The target is WD repeat domain phosphoinositide-interacting protein 4 from Timema.

Target sequence: MKSPEAMASGRGVLNLRFNQDQGCFSCCMETGLRIYNVDPLVEKAHFGMELMGSVGYCEMLYRTNLLAIVAGGARPKFADNTVLVYDDISKKFVLEFTFSSFVKNVKLRRDKLVVVLSHQIHVFSFPSPCQRLFTVETRVNNLGLCEVSPIVSAERQLLVFPGHKLGSVQLVVSIN

Starting minibinder: MVTIDIEFEGVSLARVRRYYATFQATAERRRDGGTKVTSEIDDDGIITVEAESVDDDDDDEANFRFLADIVEEFLDRI

Folding the sequences together gives this model.
Amino acid sequence: MKSPEAMASGRGVLNLRFNQDQGCFSCCMETGLRIYNVDPLVEKAHFGMELMGSVGYCEMLYRTNLLAIVAGGARPKFADNTVLVYDDISKKFVLEFTFSSFVKNVKLRRDKLVVVLSHQIHVFSFPSPCQRLFTVETRVNNLGLCEVSPIVSAERQLLVFPGHKLGSVQLVVSIN
Amino acid sequence: MVTIDIEFEGVSLARVRRYYATFQATAERRRDGGTKVTSEIDDDGIITVEAESVDDDDDDEANFRFLADIVEEFLDRI
């Protein structure tokens, strides 16, 4: 939890993240969420305080209408142990996932949602059906470090994150 | 020294043990006198693989590249 002084001095940008093909990026802010196209550099979407509140994390799904968000910052509208999926076509939050601890990161691929907690990573089928496929226990991961291989003609998908031994890497293989 | 833990999801323990044998064979084929590779598998099917330089000048980047090449070939063979 950020102190009141840190939150006040941190007004503005809370997180920046490229989408999966790096053609867009999301800008999580104390005042909501903005989506930018990289080239040309233009704002593609703006979601204000009244809809989103302060946003801590956002994960796009390529250039689709789906956004996974986690609240953060000084004026959150949602709990920070919850991942919400917003559909920018229907203009509704269409999915909600609540966890036993704070969400440290969220990743999307076309068929999976990956949610990173401090000691666990949960993997769900996505967007439908939304079922938990597996959970991996991790050592403490307060930075939410997790990378997921792209879904391109690959026969397998990899999750990579800090291993249990300090300085090691853990690799989880899901064979398609 | 570089360490990678490999875990498979949706795969039986018996099959993971066969995969481990494949890793060992792959590491043997790629044996390099300059880099020592060790491996083990635990009761839960987690494969731990490590690489270190044989001489006293341990080079984590080179060790990781060597180990990653073995892991890549291993994953292609299963």
């Amino acid at each position: 939890m950020k102190s009141p002084e840190a939150m006040a001095s941190g007004r503005g940008v809370l997180n920046l993240r490229f989408n999966q093909d790096q053609g867009c990026f999301s800008c999580c802010m104390e005042t909501g969420l903005r989506i930018y196209n990289v080239d040309p550099l233009v704002e593609k979407a703006h979601f204000g305080m009244e809809l989103m509140g302060s946003v801590g994390y956002c994960e796009m799904l390529y250039r689709t209408n789906l956004l996974a968000i986690v609240a953060g910052g000084a004026r959150p509208k949602f709990a920070d142990n919850t991942v919400l999926v917003y559909d920018d076509i229907s203009k509704k939050f269409v999915l909600e996932f609540t966890f036993s601890s704070f969400v440290k990161n969220v990743k999307l691929r076309r068929d999976k949602l990956v949610v990173v907690l401090s000691h666990q990573i949960h993997v769900f089928s996505f967007p439908s059906p939304c079922q938990r496929l597996f959970t991996v226990e991790t050592r403490v991961n307060n930075l939410g470090l997790c990378e997921v291989s792209p879904i391109v003609s690959a026969e397998r998908q990899l999750l990579v994150f800090p291993g249990h031994k300090l300085g090691s890497v853990q690799l989880v293989v899901s064979i398609n | 020294m570089v360490t990678i833990d490999i875990e498979f999801e949706g795969v039986s323990l018996a099959r993971v043990r066969r995969y481990y044998a494949t890793f060992q064979a792959t590491a043997e084929r790629r044996r390099d006198g300059g880099t020592k590779v060790t491996s083990e598998i635990d009761d839960d099917g987690i494969i731990t693989v490590e690489a270190e330089s044989v001489d006293d000048d341990d080079d984590d980047e080179a060790n990781f590249r060597f180990l990653a090449d073995i892991v890549e070939e291993f994953l292609d063979r299963i």

All structures and effects on binding described here are computed by a prediction model, not measured in a laboratory.

## Mutant 1: I4A, E7I

I4A and E7I, both in the binder's first strand, are predicted to be strongly deleterious. In the starting design, the initial reference, I4 grazes target V169 and L171, while E7 hydrogen-bonds to target Q170 and pairs its backbone with L171 and V173. Alanine offers less surface and isoleucine has no polar tip, but the mutant cannot be placed reliably, so the cause stays open.

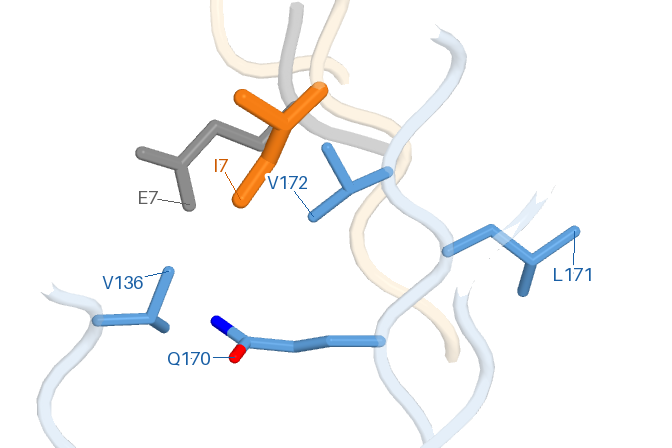
E7I beside target V136, Q170, L171 and V172, with the old side chain gray, the new one orange and target residues blue. These views use one predicted model apiece and draw its polar contacts as dashes; the description keeps to bonds found in a majority of the models.

## Mutant 2: F8T, D76Q

With F8T in the first strand and D76Q in the second helix, the binder is far less likely to bind, by the model. F8 had rested against target V173, and D76 had brushed target R156. No dependable complex emerges; losing either the large nonpolar ring or the negative charge could be responsible.

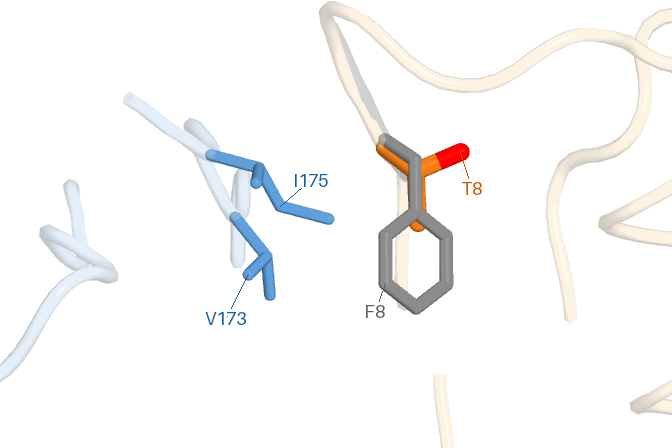
F8T with target V173 and I175.

## Mutant 3: T3S, V71R

T3S in the first strand and V71R in the second helix make the modelled interface deteriorate sharply. Reference T3 lies against target S168 and pairs with the V169 backbone, while V71 just reaches target L171. The mutant's position is uncertain, though a long, charged arginine plausibly sits poorly beside leucine.

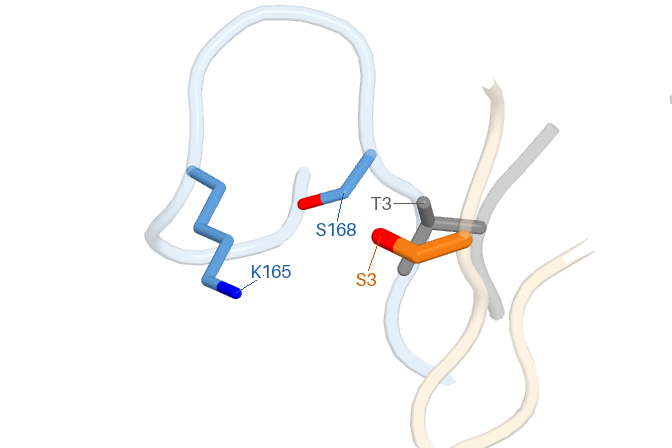
T3S with target K165 and S168.

## Mutant 4: E7K, L75D

The pair E7K and L75D is predicted to be highly deleterious. Lysine reverses the charge next to target Q170, and aspartate replaces a second-helix leucine that lightly touches target R156 and V173. Aspartate might seem a good partner for arginine, but it gives up nonpolar surface, and the model finds no convincing arrangement.

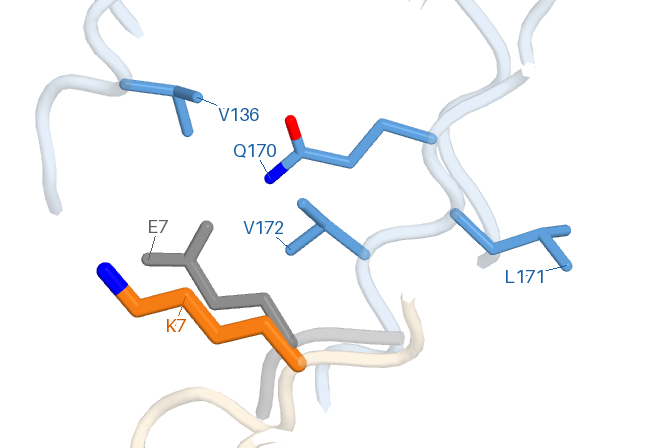
E7K with target V136, Q170, L171 and V172.

## Mutant 5: E7Q, R65A

E7Q and R65A together are predicted to be beneficial, and this mutant becomes the reference. Q7 keeps the backbone hydrogen bonds to target L171 and V173 but loses the bond to Q170, which therefore looks dispensable. Binder position 65, in the second helix, has no lasting target contact before or after. These contacts do not explain the gain.

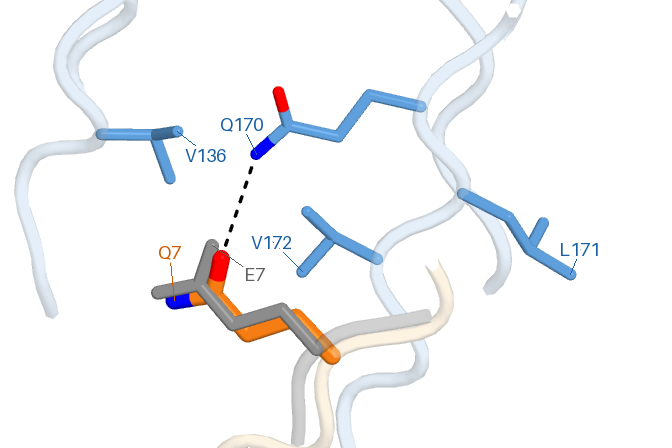
E7Q with target V136, Q170, L171 and V172.

## Mutant 6: I4L, E9D, G10K, D76Y

Combining I4L, E9D, G10K and D76Y leaves the binder much less likely to bind, by the model. In the reference, E9 leans on target F134 and pairs with the V173 and I175 backbone, loop residue G10 skims I175, and I4 grazes V169 and L171. D76 now has a salt bridge to target R156, which tyrosine cannot form. Without a trustworthy complex, these effects cannot be separated.

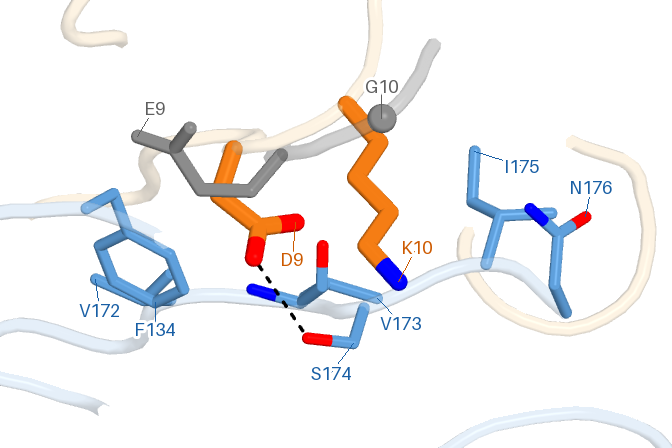
E9D and G10K with target F134 and V172 through N176.

## Mutant 7: I6L, E9D

The modelled interface deteriorates markedly with I6L and E9D, both in the first strand. L6 still meets target L171. The shorter D9 keeps F134 and V173 and hydrogen-bonds to target S174, but loses the backbone bond to I175.

Binder V11 also leaves I175. Binder L75 trades its L158 contact and backbone bond to R156 for packing against R156 and V173, while binder E72 gains a salt bridge to R156. Even conservative edits, it seems, can loosen the strand's end and shift the helix.

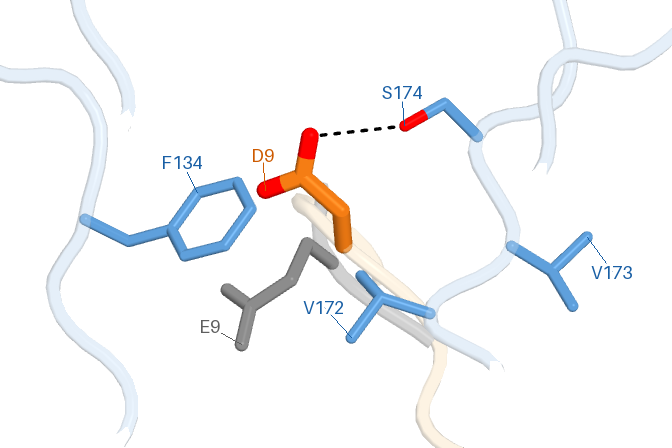
E9D with target F134, V172, V173 and S174.

## Mutant 8: Q7Y, F8M, E50D, L75D

Q7Y, F8M, E50D and L75D are jointly predicted to be very deleterious. Q7 and F8 lie along target L171 and V173, and E50, in the binder's third strand, forms a salt bridge with target K165. Reference L75 presses on target L158 and makes a backbone hydrogen bond to R156. No reliable complex results; a shorter acid at 50 and a charge beside L158 are among the possible causes.

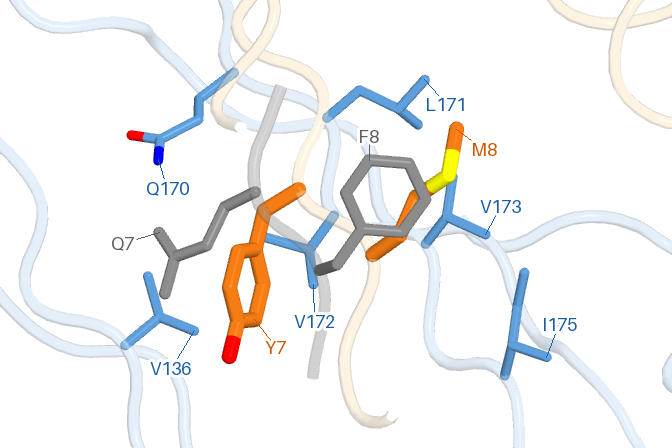
Q7Y and F8M with target V136, Q170, L171, V172, V173 and I175.

## Mutant 9: I6F, E50K

A binder carrying I6F and E50K is far less likely to bind, by the model. F6 contacts target L171, as isoleucine did. K50, however, replaces the salt bridge to target K165 with two neighbouring positive charges. Repulsion is the apparent explanation, although the bulkier ring may contribute.

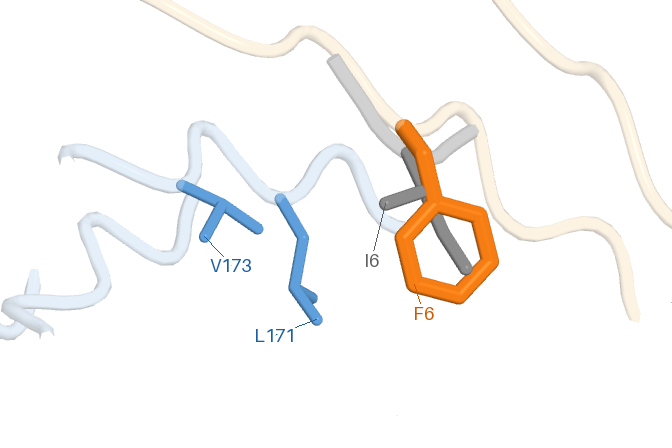
I6F with target L171 and V173.

## Mutant 10: E9I, I46V, D58E, F66H

E9I, I46V, D58E and F66H are predicted to be neutral as a set, so the reference stays. I9 retains the contact with target F134 and the backbone bonds to V173 and I175, and adds packing against S174. The other edits, in the third strand, a loop and the second helix, make no persistent target contact. Position 9 apparently needs no charge.

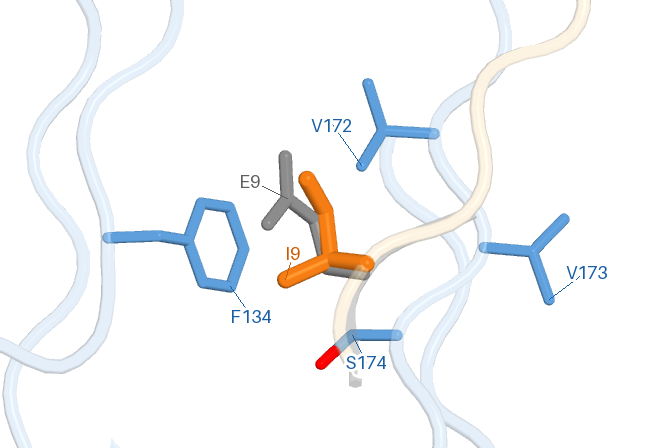
E9I with target F134, V172, V173 and S174.

## Mutant 11: V11D, L75H

With V11D, in the loop after the first strand, and L75H, the modelled interface deteriorates severely. D11 still touches target I175, but sets a charge against a nonpolar side chain. H75 hardly reaches target L158 and loses the backbone bond to R156. New contacts from binder I4, E9 and Y19, to target L171, S174 and R156 respectively, appear not to compensate.

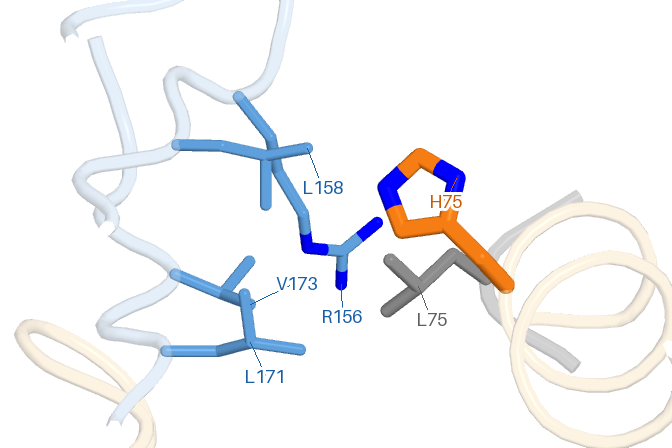
L75H with target R156, L158, L171 and V173.

## Mutant 12: D5Q, F8L

The first-strand edits D5Q and F8L are predicted to be strongly deleterious. Q5 preserves the backbone pairing with target V169 and L171 and the contact with Q170, adding a hydrogen bond to the H164 backbone. L8 still meets target V173.

However, binder I6 leaves L171, and binder L75 abandons L158 and R156 for V173, while binder I4 gains L171 and E72 gains R156. The smaller residue at 8 may let the surrounding packing shift.

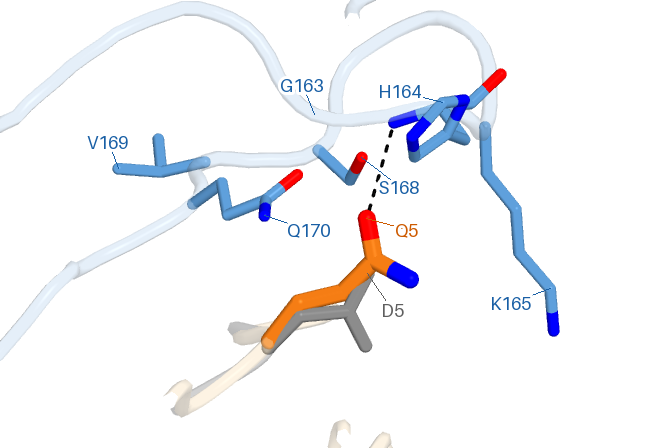
D5Q with target G163, H164, K165, S168, V169 and Q170.

## Mutant 13: D5Q, Q7F, E50I, L75Q

D5Q, Q7F, E50I and L75Q make binding much less likely, by the model. The first two alter residues paired with the target strand from V169 to V173. Isoleucine cannot form the salt bridge to target K165, and glutamine is a more polar neighbour for target L158. No credible complex is found to distinguish these effects.

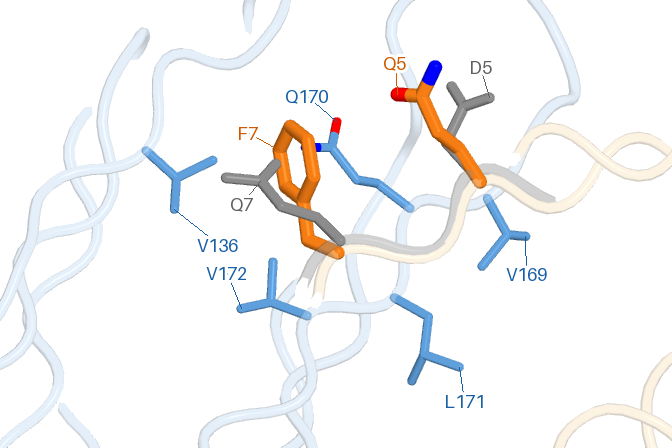
Q7F and D5Q laid onto the reference pose, with target V136 and V169 through V172.

## Mutant 14: E9I, D60P

The modelled interface improves with E9I and D60P, and both are carried into the new reference. I9 again adds target S174 to the F134 contact and keeps the backbone bonds to V173 and I175. Isoleucine favours strands and suits an aromatic neighbour. P60 has no lasting target contact but might stiffen the start of the second helix. Since E9I also appeared in a neutral mutant, it cannot take sole credit.

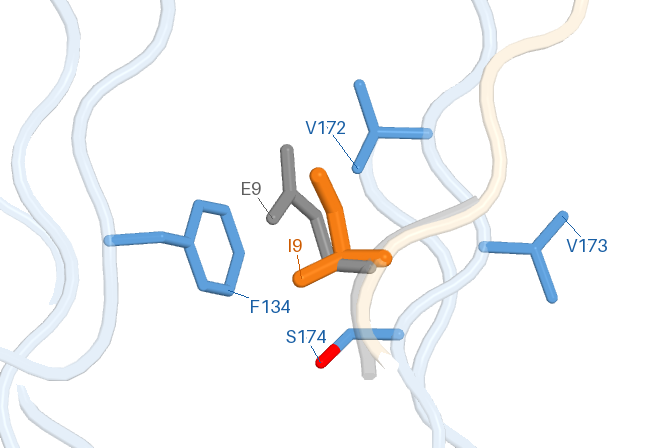
E9I with target F134, V172, V173 and S174.

## Mutant 15: V11I, E28R, D56G, F64M

V11I, E28R, D56G and F64M are predicted to be beneficial, and all enter the reference. I11 keeps the contact with target I175 and offers more nonpolar surface. M64, in the second helix, only brushes target V169, where phenylalanine had packed. R28 in the first helix and G56 in a loop make no consistent target contact. A better fit at 11 is plausible but unproven.

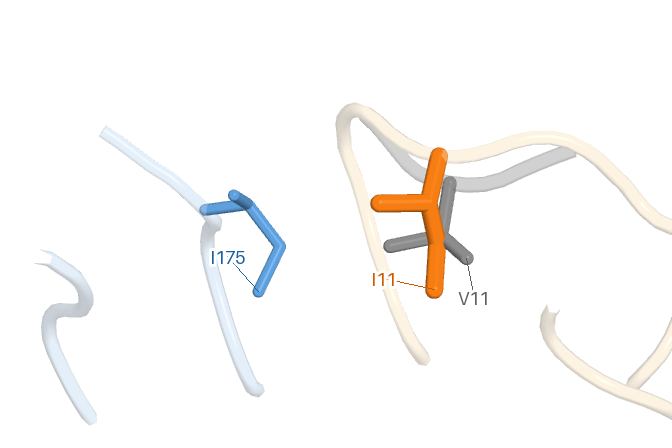
V11I with target I175.

## Mutant 16: I6V, F8H

I6V and F8H leave the binder far less likely to bind, by the model. I6 and F8 had covered target L171 and V173. Valine is smaller and histidine more polar, so both may weaken this nonpolar patch, although the model gives no reliable complex to check.

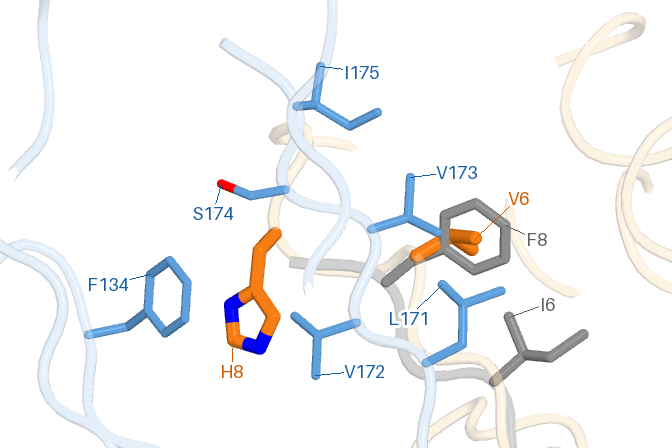
F8H and I6V laid onto the reference pose, with target F134 and L171 through I175.

## What this target wants

The best design is mutant 15, which carries E7Q, E9I, V11I, E28R, D56G, D60P, F64M and R65A. Its interface is modelled with confidence, and it is predicted to be far more likely to bind than the starting design.

Final sequence: MVTIDIQFIGISLARVRRYYATFQATARRRRDGGTKVTSEIDDDGIITVEAESVDGDDDPEANMAFLADIVEEFLDRI

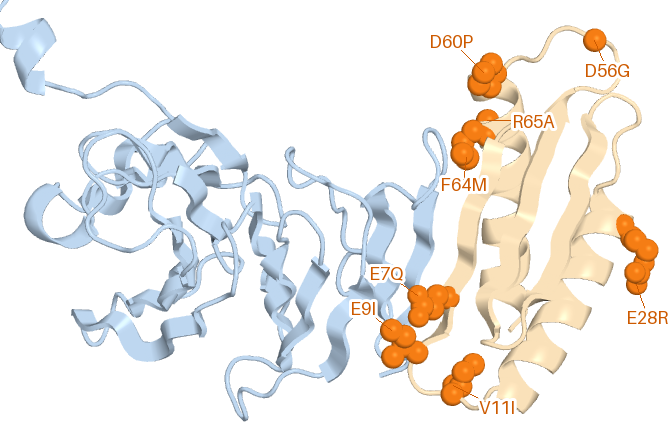
The final complex, with the target pale blue, the binder pale orange and side chains that differ from the start as orange spheres.

The predictions favour a binder strand whose positions 3, 5, 7 and 9 pair with the backbone of target V169, L171, V173 and I175. They retain threonine at 3 and aspartate at 5, and accept uncharged, polar glutamine at 7.

Nonpolar side chains complete the modelled interface: binder I6 on target L171, F8 on V173, I9 on F134 and V172, I11 on I175, and L75 on L158. Glutamate at 50 also looks worth keeping, although its salt bridge to target K165 is not among the final design's main contacts.

Because edits always came in groups, the warnings are inferences. The predictions argue against resizing I6 or F8, placing aspartate at 9 or 11, making position 75 polar, or putting a positive charge opposite target K165.